# Editing a nanobody against a Myxococcus nuclear transport factor 2 family protein

The target, a nuclear transport factor 2 family protein from Myxococcus: MSPFAATLLATWLTAAPTDDLEAIRARVADYTEGVKSGDAARLQRAFHTEAKLLHVEPDGRLDIRPSSDFIQSAVQAPVPESEASVLQVDLHGSAAIVKVAMRTRRWSFIDYLTLLKVEGQWTIVNKAYHRAPRTNEDQRGAGP

The starting binder, a 112-residue nanobody: EVQLVESGGGLVQAGGSLRLSCVASGITISDNVMAWYRQPPGNERDWVATINGDKLFYADSVKGRFTVSRDNAKNTLYLQMNSLEPEDTATYYCWDHDDQIWGQGTLVTVSS

Computed backbone of the complex, before any changes:
């Protein structure tokens, strides 16, 4: 047995759970950076084609939006001033929940992103979120 | 209160024209990304047109027939609809992307 064969087996052992965390964070960045720049390719990488975006309207009704409609809108209306922070990542096996805070000029969002590892690739399969108007302090950013 | 109010819908013969208006109150829409959507009877809501500054976007089904515009002095979004077809029958909604609000809708019926 040549010594070169043993090197190939070691590379398989480096595919640890930290690779999953990095992939999840990269997919979420595809979402958040895709919104900033209106980048269709990034947003299409981030969301599964069957994904829905869901929230409750002020009158209490459930609003359901296909990811395709969301992506079209985001491409037409980039939000370069948006800020996003990953608040929590809860990963188990092939499933994850990621909590993201996103702020635009007028709105503050808390996103609960459900991700699944589909055919070896992490993808957002659902976004449930809360949308609230920004306060005067939020809108001005850092205070005086 | 903040409202978007559409008007100008009605019954029109195929080949005819209509102009829809969406008047905003309680907000200023001059710098906002604004859009028109439509919901045919028994179907999902479909995107029609978007205006973002000087950029205009249209669904393939309406290109060359529909024109989106706005009048900032009147705080009003318009949709000019020409060469109407029965497939254009729908409730038309104004959407303010920046404020994340819908109008109440105006019904357009295109008869053969």
């Amino acid at each position: 047995m040549s010594p070169f064969a043993a090197t190939l087996l070691a590379t398989w052992l480096t595919a640890a759970p930290t690779d999953d965390l990095e992939a999840i964070r990269a997919r979420v960045a595809d979402y958040t950076e895709g919104v900033k720049s209106g980048d269709a390719a990034r947003l299409q990488r981030a969301f599964h084609t069957e994904a829905k975006l869901l929230h409750v309207e002020p009158d209490g009704r459930l609003d359901i939006r296909p990811s395709s409609d969301f992506i079209q809108s985001a491409v037409q209306a980039p939000v370069p001033e948006s800020e996003a922070s990953v608040l929590q990542v809860d990963l188990h096996g092939s499933a994850a929940i990621v909590k993201v805070a996103m702020r635009t000029r007028r709105w503050s969002f808390i996103d609960y992103l459900t991700l699944l590892k589909v055919e070896g690739q992490w993808t957002i399969v659902n976004k449930a979120y809360h949308r609230a108007p920004r306060t005067n302090e939020d809108q001005r950013g850092a205070g005086p | 209160e903040v409202q978007l109010v559409e008007s100008g819908g009605g019954l029109v013969q195929a080949g005819g024209s209509l102009r829809l208006s969406c008047v905003a109150s309680g907000i200023t829409i001059s710098d906002n990304v604004m859009a028109w959507y439509r919901q045919p009877p028994g179907n999902e809501r479909d995107w029609v047109a978007t205006i973002n500054g000087d950029k205009l976007f249209y669904a393939d089904s309406v290109k060359g027939r529909f024109t989106v515009s706005r009048d900032n002095a009147k705080n009003t979004l318009y949709l000019q609809m020409n060469s109407l077809e029965p497939e254009d029958t729908a409730t038309y909604y104004c959407w303010d992307h920046d404020d994340q609000i819908w109008g109440q809708g105006t019904l357009v019926t295109v008869s053969s």

Numbering is sequential along each chain and follows no antibody scheme. All structures and outcomes came from computed models of the complex, and none was measured.

The site had two neighbouring parts. At the end of a target helix, binder W47, T50, N52 and F57 gathered around target Q76, while binder V33 and H97 rested on target A77. Nearby, the binder's CDR3 met target loop residue R106 and strand residues W107 and R131. Each variant was built on the best design so far, the incumbent, and compared with it.

## D98G

D98G likely made a poorer binder than the starting design, which remained the incumbent. This CDR3 position kept its backbone hydrogen bond to target W107, so the contacts did not explain the loss. Glycine may have made the loop too flexible.

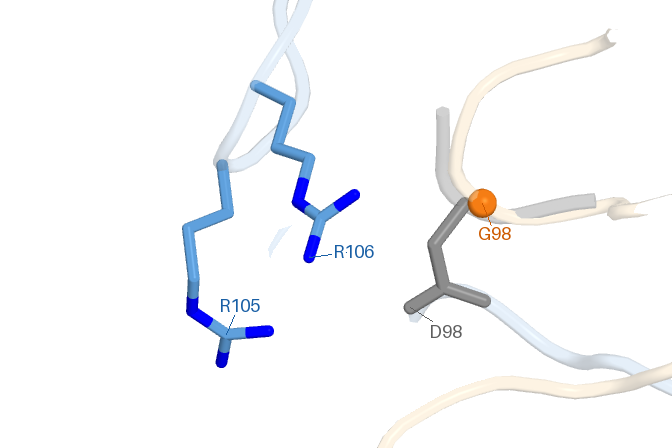
D98G near target R105 and R106, with the old side chain gray, the new residue orange and the target blue. In every panel, a dashed line is a polar contact in that particular model; the discussion ignores those that don't recur across predictions.

## N32I/V33E

With N32I/V33E, predicted binding dropped sharply. In CDR1, N32 had only grazed target R106, while V33 had packed against target A77. The variant could not be placed confidently. Putting a carboxylate against alanine's methyl group was a plausible cost, but neither edit was tested alone.

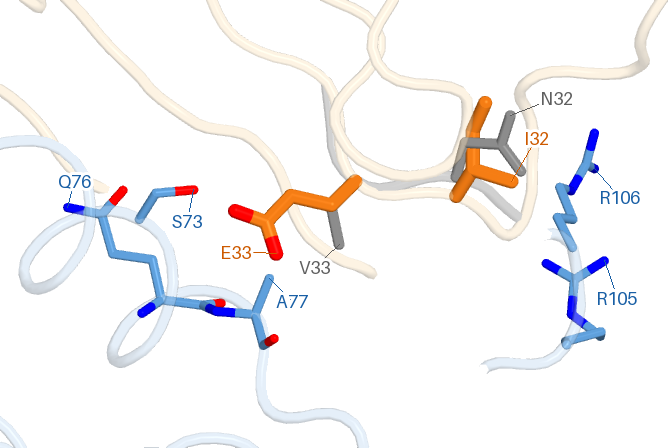
N32I/V33E laid onto the incumbent's pose, near target Q76, A77 and R106.

## T50H/N52Q

When T50H/N52Q was introduced, the modelled complex was much weaker. Both CDR2 residues had hydrogen-bonded to target Q76, N52 through the target's backbone. No reliable pose emerged. Histidine and glutamine can also form hydrogen bonds, but their greater length may not have fitted here.

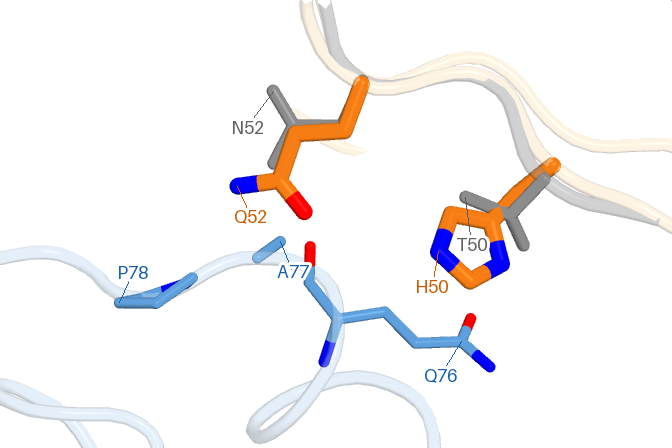
T50H/N52Q laid onto the incumbent's pose, beside target Q76, A77 and P78.

## D98F/Q100Y

Predicted affinity went up for D98F/Q100Y, which became the incumbent. Binder F98 kept the backbone bond to target W107 and added packing against R106. Binder Y100 gave up the glutamine's hydrogen bond to target R131, but still lay against W107 and R131 and now reached F109. Rings suit both aromatic neighbours and the flat faces of arginines, so either edit could have helped.

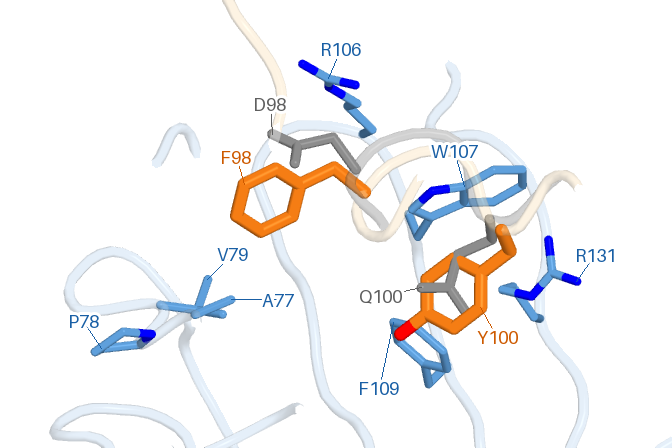
D98F/Q100Y among target R106, W107, F109 and R131.

## Y100W

Y100W was predicted to bind better and was carried forward. The tryptophan retained the tyrosine's contacts with target W107, F109 and R131 and extended to Y129. The larger ring system probably covered this aromatic patch more fully.

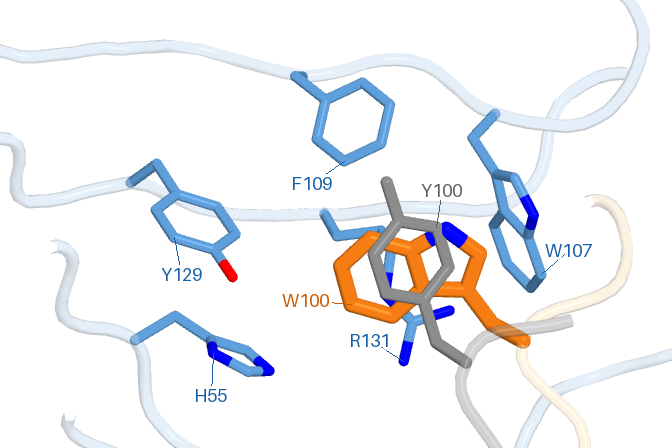
Y100W with target W107, F109, Y129 and R131.

## D99E

The D99E variant's affinity was estimated to be lower than the incumbent's. Either acid at this CDR3 position packed against target R106 and formed a salt bridge with it, leaving no obvious explanation in the contacts. The longer glutamate may have been costlier to hold in place.

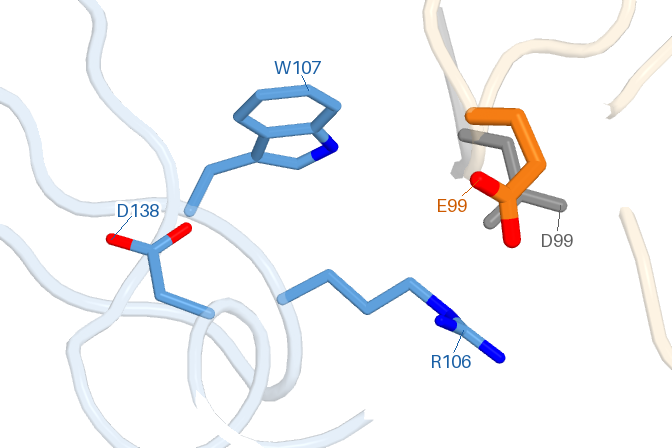
D99E near target R106, W107 and D138.

## D99T/W100Y

D99T/W100Y likely gave a far poorer binder. T99 lost the salt bridge to target R106, instead touching W107 and making a backbone hydrogen bond to R131. Binder Y100 held target F109 and Y129 but let go of W107 and R131. The pose shifted, and binder framework residue Y37 gained hydrogen bonds to target R65 and D69. These apparently did not make up for the disturbed CDR3 contacts.

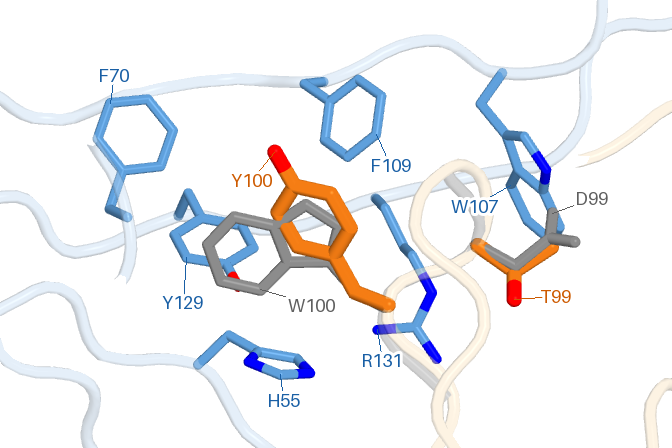
D99T/W100Y, with the old binder laid onto the new pose, near target W107, F109, Y129 and R131.

## T50F/D99V

Given T50F/D99V, computed binding fell steeply, and the binder's placement became uncertain. The edits removed the hydroxyl suited to bonding with target Q76 and the charge that had paired with target R106. Neither hydrophobic replacement could do the same job, though their shares of the loss could not be separated.

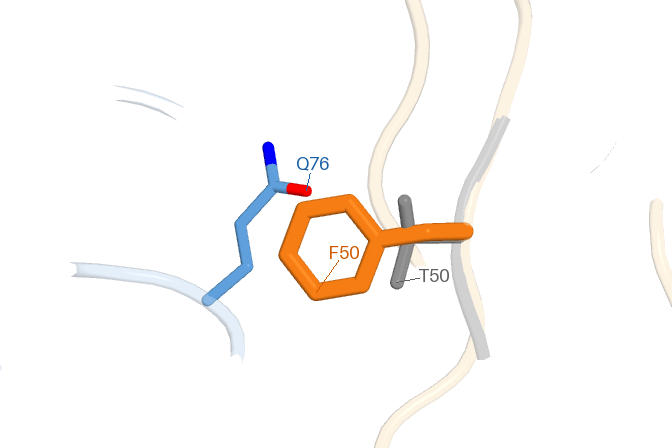
T50F laid onto the incumbent's pose, beside target Q76.

## M34L/W100Q

With M34L/W100Q, the predicted complex was far weaker. CDR1 position 34 made no steady target contact before or after. Binder Q100 touched target W107 and hydrogen-bonded to R131, but lost F109 and Y129. The pose shifted, bringing binder F98 back against target R106. Lost aromatic packing was a likely cause, although M34L may have acted through the nanobody's own fold.

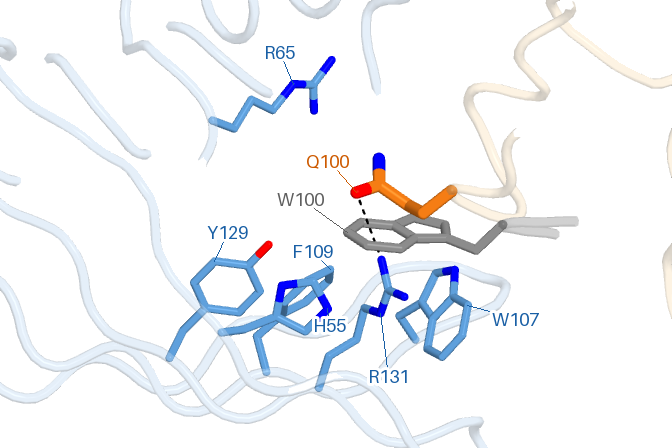
W100Q with target W107, F109, Y129 and R131.

## N52T

Predicted affinity went down markedly for N52T, and no dependable pose remained. This single edit removed the asparagine that had bonded to the backbone of target Q76. Threonine is polar too, but being shorter and branched, it probably could not reproduce that geometry.

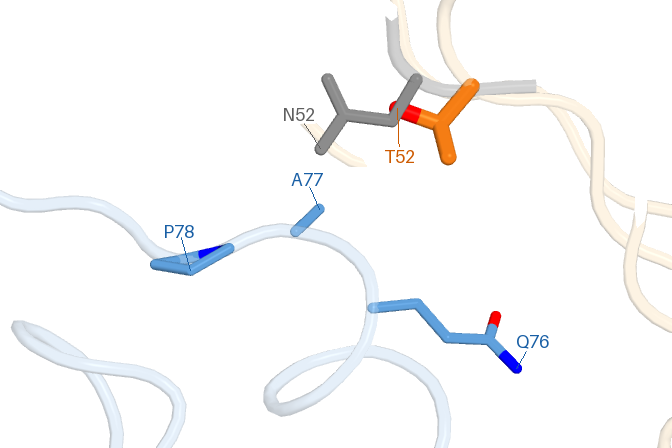
N52T beside target Q76, A77 and P78.

## W100R

W100R was expected to bind much worse and was discarded. In a shifted pose, the arginine still touched target F109 and R131 but lost W107 and Y129. It also brought a positive charge close to target K127 and R131, so repulsion probably compounded the poorer packing.

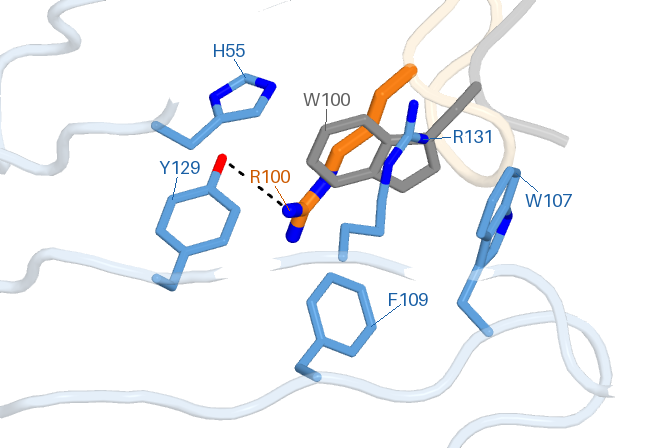
W100R among target W107, F109, Y129 and R131.

## F98W/W100Y

The affinity of F98W/W100Y was estimated to be higher than the incumbent's, and this variant took its place. In the outgoing design, binder F98 had offered only the backbone bond to target W107. W98 kept it and packed against target A77, V79 and R106. Binder Y100 retained target W107, F109 and R131 while losing Y129, and binder Y37 gained a hydrogen bond to target D69.

The variant differed from the earlier, already surpassed D98F/Q100Y design only at position 98. That pointed to W98 as the source of the gain, probably through its broader contact with the target's loops.

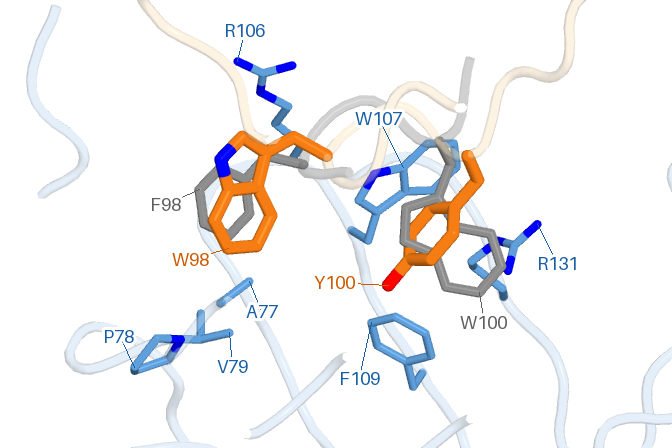
F98W/W100Y with target A77, V79, R106, W107, F109 and R131.

## D99N

D99N likely made a poorer binder than the new incumbent. The salt bridge to target R106 disappeared, and the asparagine only brushed R106, W107 and R131. Since the two side chains are nearly the same size, the missing charge was the probable reason.

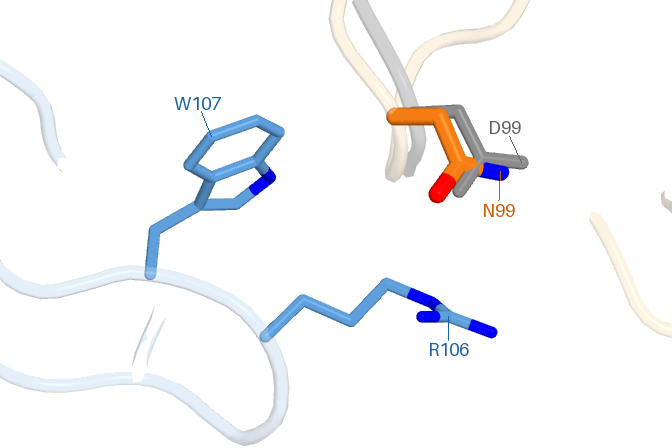
D99N beside target R106 and W107.

## N32D/N52I

With N32D/N52I, modelled binding dropped heavily, and the binder found no convincing position. Isoleucine's side chain could not replace the hydrogen bond from N52 to the backbone of target Q76. That agreed with N52T, but left open the effect of an acid at binder position 32, near target R106.

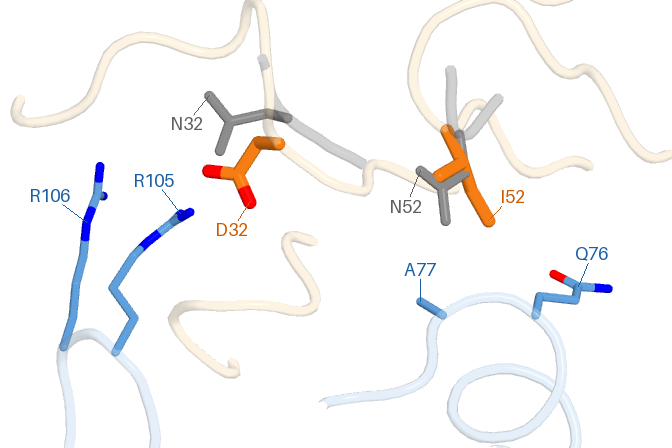
N32D/N52I near target Q76, A77, R105 and R106.

## T50Q/D99G

Introducing T50Q/D99G made the computed complex much weaker, with no trustworthy pose to inspect. Binder T50 had held target Q76, and binder D99 had paired with target R106. Glutamine may have been too long for the first role, while glycine had no charge for the second.

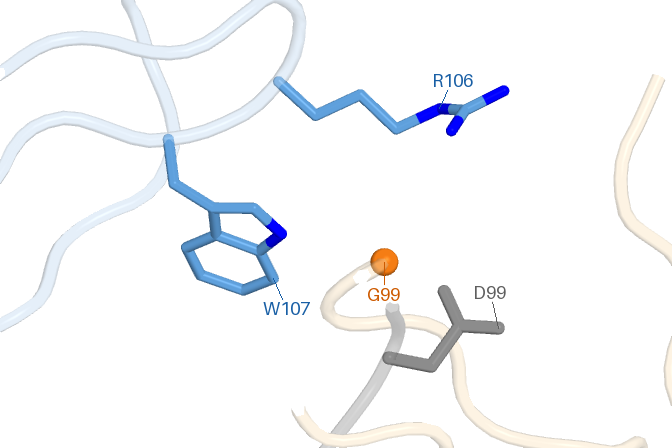
D99G beside target R106 and W107.

## N32T/Y100P

Predicted affinity fell a long way for N32T/Y100P, and its docking was unresolved. Binder N32 had made only glancing contact with target R106, whereas Y100 had lain against target W107, F109 and R131. Proline removed the aromatic ring and may have distorted CDR3, though the edits were not separated.

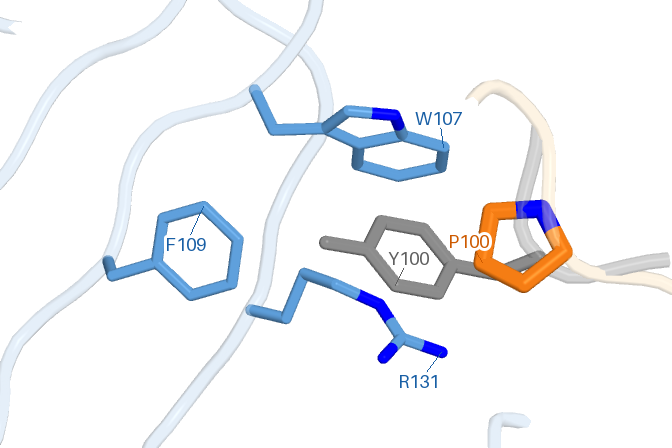
Y100P laid onto the incumbent's pose, near target W107, F109 and R131.

## The resulting design: D98W/Q100Y

The best design was the one reached through F98W/W100Y. It differed from the start by D98W/Q100Y, had a confidently modelled interface, and was predicted to bind far better.

Its sequence: EVQLVESGGGLVQAGGSLRLSCVASGITISDNVMAWYRQPPGNERDWVATINGDKLFYADSVKGRFTVSRDNAKNTLYLQMNSLEPEDTATYYCWDHWDYIWGQGTLVTVSS

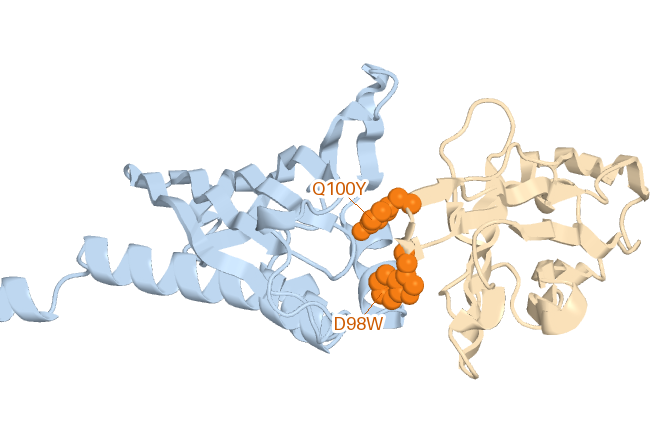
The final complex, with the target pale blue, the binder pale orange and the D98W/Q100Y side chains as orange spheres.

## What this target wants from a binder

The predictions favored an acid between two aromatics in CDR3. Tryptophan at binder position 98 covered target A77, V79 and R106. Aspartate at 99 paired with target R106 and outperformed both glutamate and asparagine. Position 100 needed an aromatic ring against target W107, F109 and R131. Tryptophan beat tyrosine there alongside F98, but was never tried alongside W98.

Around target Q76 and A77, the predictions favored keeping the binder's compact hydrogen-bonding residues, N52 most clearly and T50 on the evidence of paired edits. Binder V33, W47, F57 and H97 supplied the surrounding packing, and Y37 bonded to target D69.

The changes to avoid were glycine at 98, a longer or uncharged side chain at 99, a non-aromatic and especially a positive residue at 100, and replacement of N52. Bulk at 50 and charge at 33 were also suspect, although each was tested only alongside another edit.